The target is a bacterial histidine kinase, or possibly a single domain of one. Its binding site is mostly helical, mixing hydrophobic side chains with charged and polar ones.

Target sequence: MKEQPNLNYIKELAGDDIDFENRFIAIVKEEFPVEKDTYVGYIEQELPRAASEIVHKLKHKFNILSMEGAYKFAVTYEERLREGNTEMDMDFRKILETIETYLKTI

Starting minibinder, 63 residues: MSEREKIAEELEKLLEERAKQAKSKIEFPRLMQRAVEEVAKKYGVEPDELTDTAFEFLKEKLL

Binder helices 2 and 3 face a nonpolar surface formed by target Y9, L13, F20, F24, I27 and I64, alongside the target's polar E12, D19, R23 and N63. Every structure and outcome below is computed, and none comes from a binding measurement.

## Step 1: L62V

The first replacement puts valine at binder L62, a helix 3 residue that contacts target L13 and I64. The variant comes out behind the starting design in the prediction. It cannot be placed reliably on the target, but valine may be too short to span those two residues.

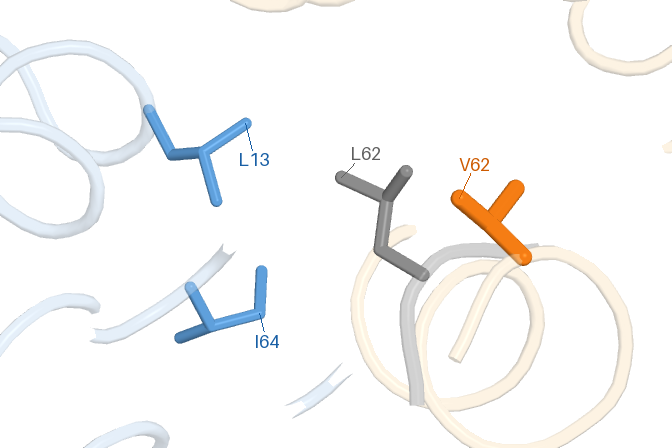
L62V beside target L13 and I64, with the old side chain in gray, the new one in orange and target residues in blue. Here and below, any dashes link polar atoms that lie close in one sampled model; a bond that most other predictions lack is treated as absent in the text.

## Step 2: F28V

In binder helix 2, F28 rests against target L13. Exchanging it for valine is predicted to be deleterious. The binding geometry becomes uncertain, perhaps because a small branched side chain covers less of the leucine than a ring does.

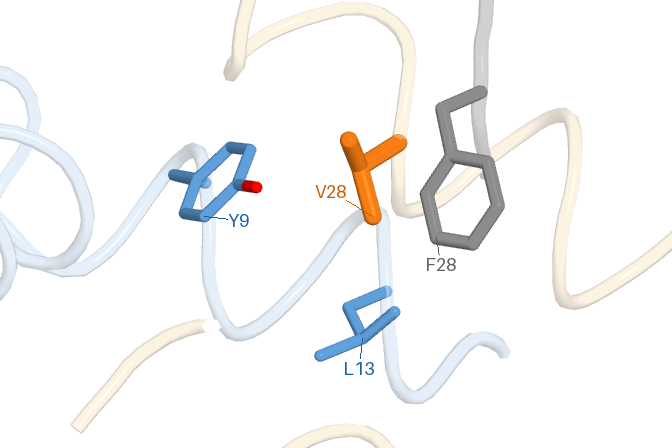
F28V with target Y9 and L13.

## Step 3: F28S/F55M/K59L

This step alters binder F28, next to target L13; binder F55, against target F20, R23, F24 and I27; and binder K59, beside target I27. The combination comes out behind in the prediction, with no dependable arrangement of the complex. Losing two aromatic rings is a plausible cause, although the individual effects cannot be separated.

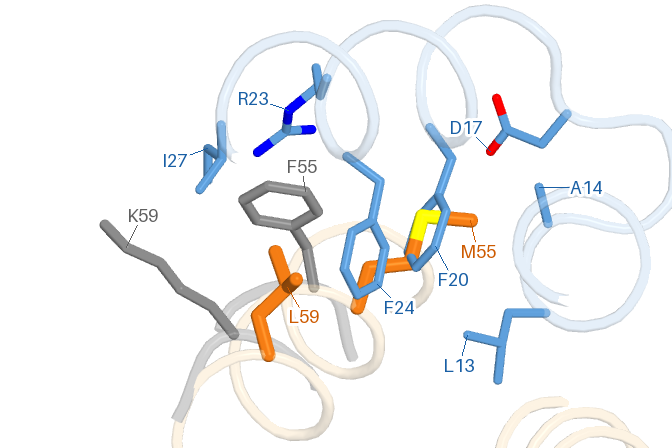
F55M and K59L, superimposed on the earlier design's pose, near target F20, R23, F24 and I27.

## Step 4: L63F

The binder's last residue, L63, touches target F24, I27 and K61. Phenylalanine here is predicted to be deleterious. Its contacts are unresolved, but a rigid ring may fit this spot less easily than leucine.

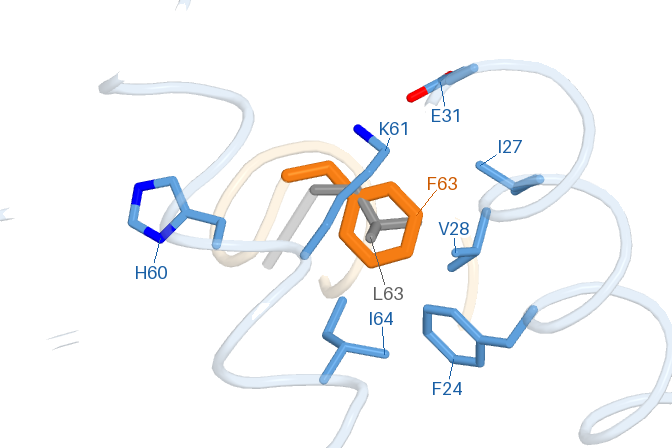
L63F among target F24, I27, K61 and I64.

## Step 5: Q33L

Leucine replaces binder Q33, which hydrogen-bonds from helix 2 to the backbone of target E12. The prediction puts this variant behind the current lead and leaves its placement in doubt. Leucine's branched, nonpolar shape may sit poorly against the target backbone.

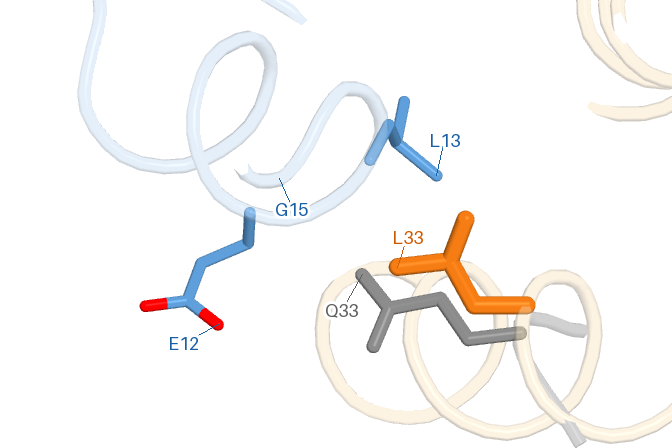
Q33L, overlaid on the earlier design's pose, with target E12, L13 and G15.

## Step 6: T51E/F55Y/L58M

Binder T51, F55 and L58 all meet target F20 from helix 3. F55 also reaches target R23, F24 and I27, and L58 reaches target L13 and F24. Replacing all three is predicted to be deleterious. No trustworthy complex emerges; added polarity around the target's phenylalanines could be responsible, but no single replacement can be blamed.

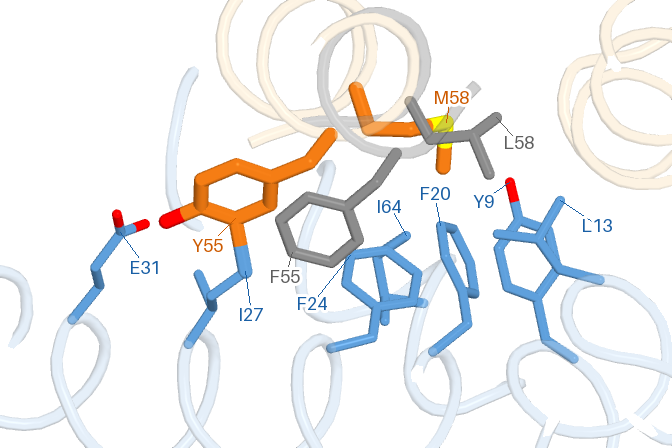
F55Y and L58M facing target L13, F20, F24 and I27.

## Step 7: M32E

Glutamate takes the place of binder M32, which lies against target L13 from helix 2. This variant comes out behind in the prediction, so the starting design remains the current lead. The docking is ill defined, possibly because a charge is costly to bury beside leucine.

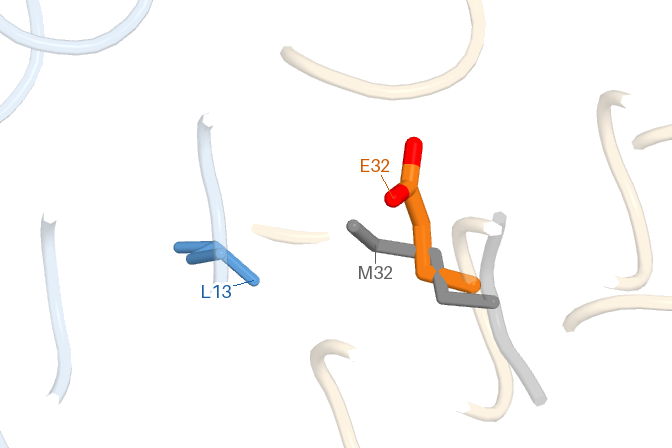
M32E next to target L13.

## Step 8: A54L

Binder A54, in helix 3, only grazes target F20. With leucine there, the design comes out far ahead in the prediction and becomes the current lead.

L54 settles against target F20, suggesting that the larger hydrophobic side chain fills space that alanine leaves empty. Helix 2 also adjusts: binder Q33 moves its hydrogen bond from the backbone of target E12 to that of L13. Binder M32 loses contact with target L13, and binder K25 loses its packing with target N63 while keeping its hydrogen bonds.

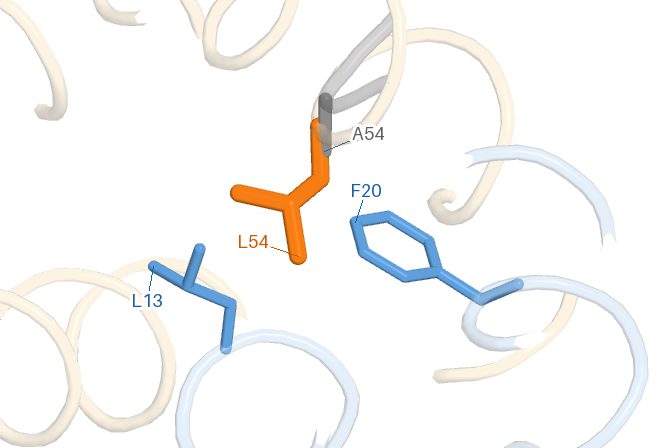
A54L with target L13 and F20.

## Step 9: P29Y

Binder P29, in helix 2, nestles among target Y9, E12 and L13. Tyrosine at this position is predicted to be strongly deleterious. The binder has no well-defined placement, probably because a space suited to compact proline cannot take a large ring.

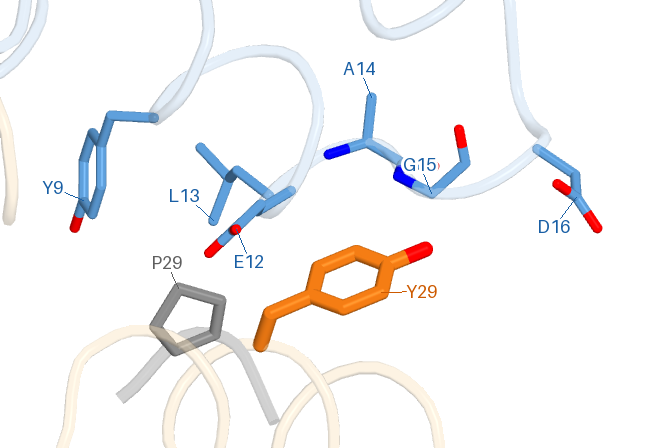
P29Y near target Y9, E12 and L13.

## Step 10: L63Q

In the current lead, binder L63 contacts target F24, I27 and I64. The glutamine variant falls far behind in the prediction. Its contacts cannot be assigned with confidence, but a polar amide is likely a poor partner for these hydrophobic residues.

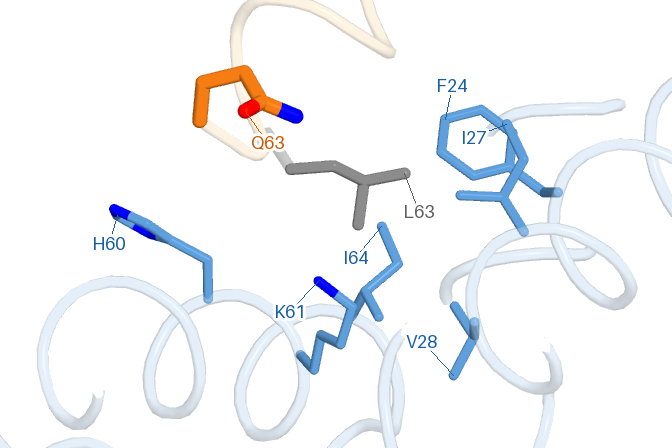
L63Q, mapped onto the earlier design's pose, beside target F24, I27 and I64.

## Step 11: P29R

Arginine now replaces binder P29 at its contact with target Y9, E12 and L13. The change is predicted to be strongly deleterious, and the bound orientation is uncertain. As with tyrosine, bulk is the likely problem, outweighing any attraction to target E12.

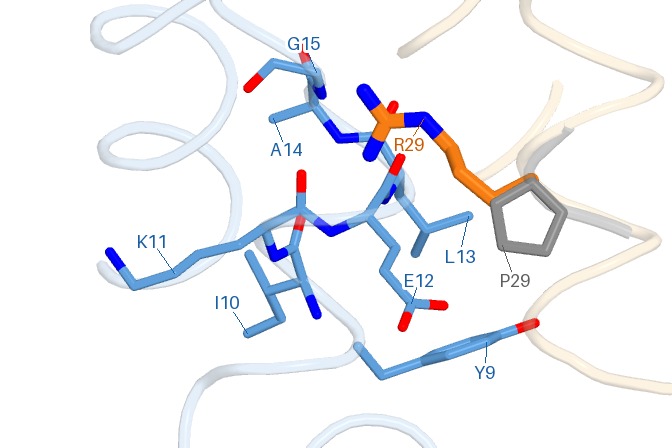
P29R, set on the earlier design's pose, with target Y9, E12 and L13.

## Step 12: L58Y

Binder L58 sits against target L13, F20 and F24. Tyrosine is predicted to be beneficial here and joins A54L in the current lead. Y58 keeps these contacts and adds a hydrogen bond to the backbone of target L13. The ring apparently preserves the hydrophobic fit while delivering its hydroxyl to a polar partner.

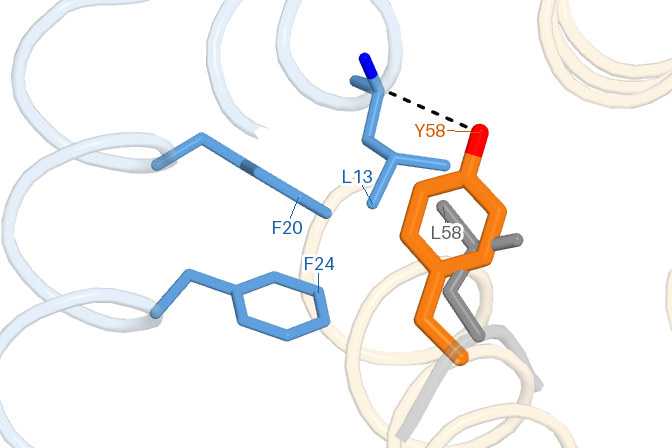
L58Y against target L13, F20 and F24.

## Step 13: I26H/D48K/T51S

Binder I26, in helix 2, touches target E12. In binder helix 3, D48 has no consistent partner and T51 touches target F20. The triple replacement comes out ahead in the prediction, and all three changes are carried forward.

Binder H26 stays against target E12 and adds a hydrogen bond to it, K48 forms a salt bridge with target D19, and S51 retains the contact with target F20. Better pairing with the target's acidic residues may explain the gain, but the credit belongs to the set.

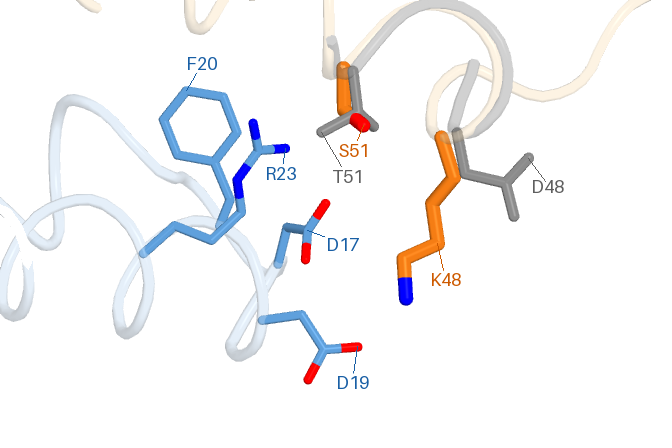
T51S and D48K with target D17, D19, F20 and R23.

## Step 14: L62Y

Tyrosine replaces binder L62, which bridges target L13 and I64. The variant comes out behind the current lead in the prediction.

Y62 gives up both contacts and merely brushes target H60. Binder K25 trades its packing with target Y9 and its hydrogen bonds to target N63 for contact with target Y71. Meanwhile, binder M32 regains target L13 and binder S51 hydrogen-bonds to target D17. The ring may be too large for the site, displacing the binder.

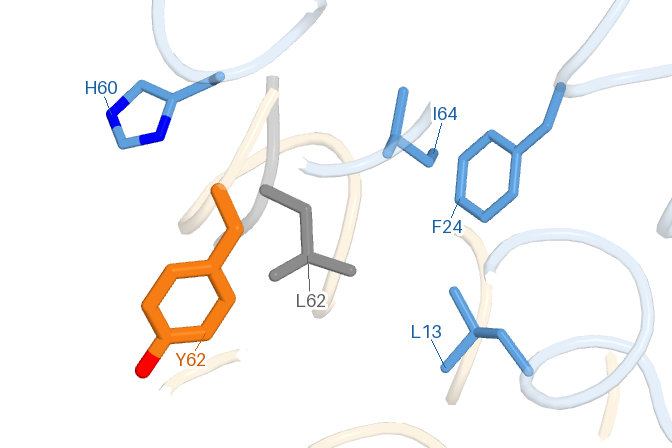
L62Y among target L13, F24, H60 and I64.

## Step 15: D52H

Binder D52, in helix 3, forms a salt bridge with target R23. Histidine in its place is predicted to be deleterious. H52 makes only glancing contact with the arginine, and binder K25, M32 and S51 rearrange as in step 14. Loss of the charge pair is the likely cause.

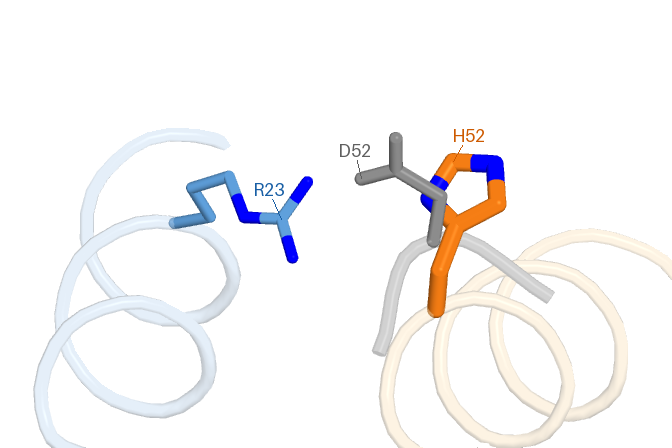
D52H opposite target R23.

## Step 16: D52Y

The same binder aspartate, paired with target R23, next becomes tyrosine. This design comes out far behind in the prediction. Y52 finds no lasting partner, and binder S51 loses touch with target F20. Both replacements point to a need for negative charge, with tyrosine's bulk perhaps adding to the cost.

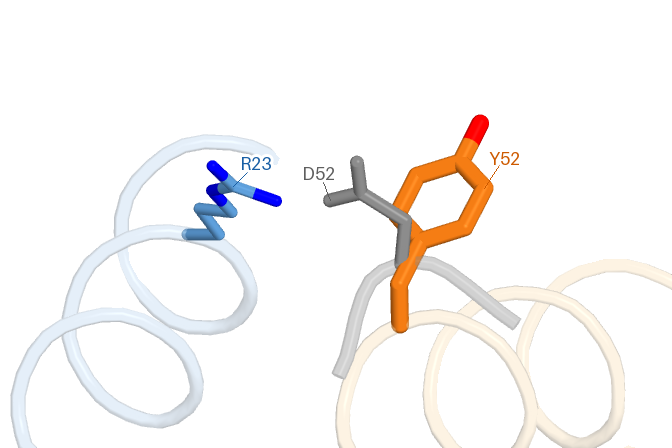
D52Y opposite target R23.

## Step 17: L62S

Serine replaces binder L62 beside target L13 and I64. The effect is predicted to be strongly deleterious, leaving no reliable model of the complex. Together with valine and tyrosine, serine suggests that both the size and the hydrophobicity of leucine matter here.

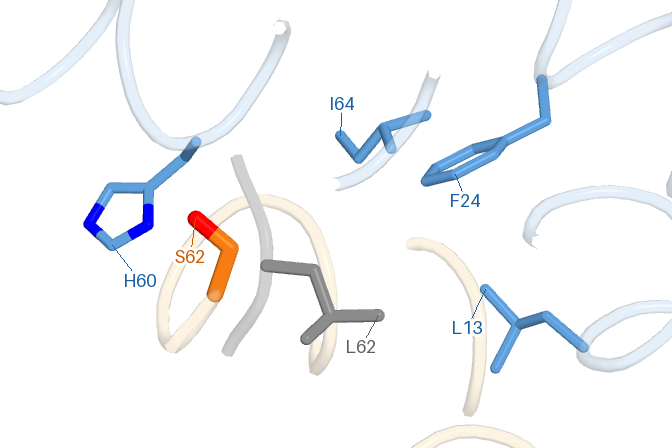
L62S with target L13, F24, H60 and I64.

## Step 18: K25P/L54A/F55Y

Binder K25, in helix 2, contacts and hydrogen-bonds to target Y9 and N63. Binder L54 meets target F20, and binder F55 meets target F20, R23, F24 and I27. Changing all three puts the variant far behind in the prediction.

P25 keeps the backbone hydrogen bond to target Y9 and touches target N63 and Y71, but the hydrogen bonds to N63 vanish. A54 scarcely reaches target F20, and Y55 loses target I27. Binder H26 and S51 leave target E12 and F20, respectively, although S51 bonds to target D17 and binder M32 regains target L13. Undoing step 8 probably contributes, but its share is not isolated.

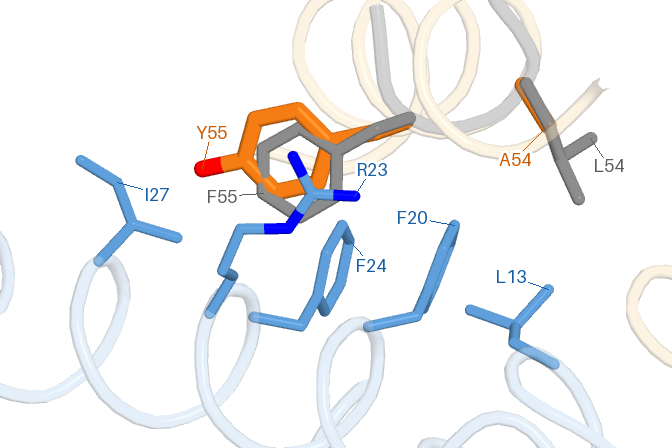
F55Y and L54A near target L13, F20, R23, F24 and I27.

## Step 19: Q33M

Binder Q33 now hydrogen-bonds to the backbone of target L13. Methionine is predicted to be roughly neutral, and the current lead keeps glutamine. M33 lightly skims target L13, A14 and G15, so the hydrogen bond seems dispensable in this design. The contrast with Q33L may reflect methionine's flexibility or the intervening replacements.

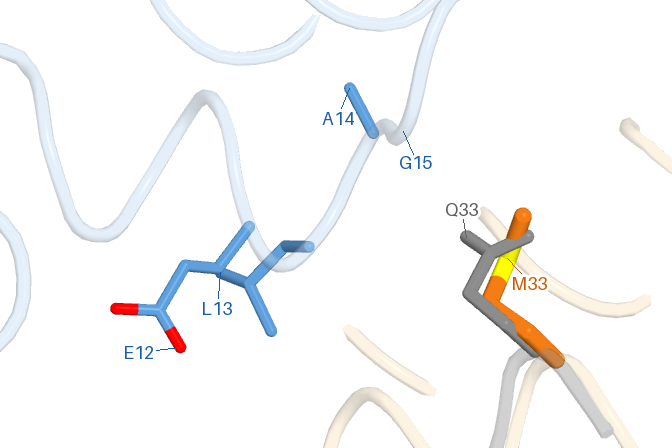
Q33M beside target E12, L13, A14 and G15.

## What the predictions favor

The best design in the series carries I26H/D48K/T51S/A54L/L58Y. It comes out far ahead of the start in the prediction, with a confidently modelled interface.

Final sequence: MSEREKIAEELEKLLEERAKQAKSKHEFPRLMQRAVEEVAKKYGVEPKELSDTLFEFYKEKLL

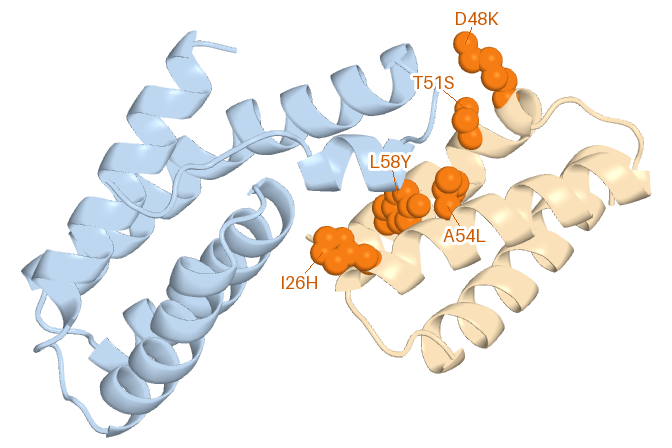
The whole final complex, with the target in pale blue, the binder in pale orange and side chains that differ from the start as orange spheres.

The predictions favor close hydrophobic coverage of target L13, F20, F24, I27 and I64. On the binder, the clearest gains come from leucine at 54, which reaches target F20, and tyrosine at 58, which combines packing with a hydrogen bond to the target backbone. Leucine is preferred at binder positions 62 and 63, phenylalanine at 28 and compact proline at 29. Binder F55 and K25 make broad contacts, though neither is tested alone.

Around this core, the predictions favor complementary polar groups, most clearly binder D52 opposite target R23. Binder H26 and K48, facing target E12 and D19, are supported only as a set with S51, while binder position 33 accepts glutamine or methionine. The changes to avoid on the binder are bulk at 29, a small side chain at 28 or 62, aromatic or polar residues at 62 and 63, a negative charge at 32, and loss of the negative charge at 52.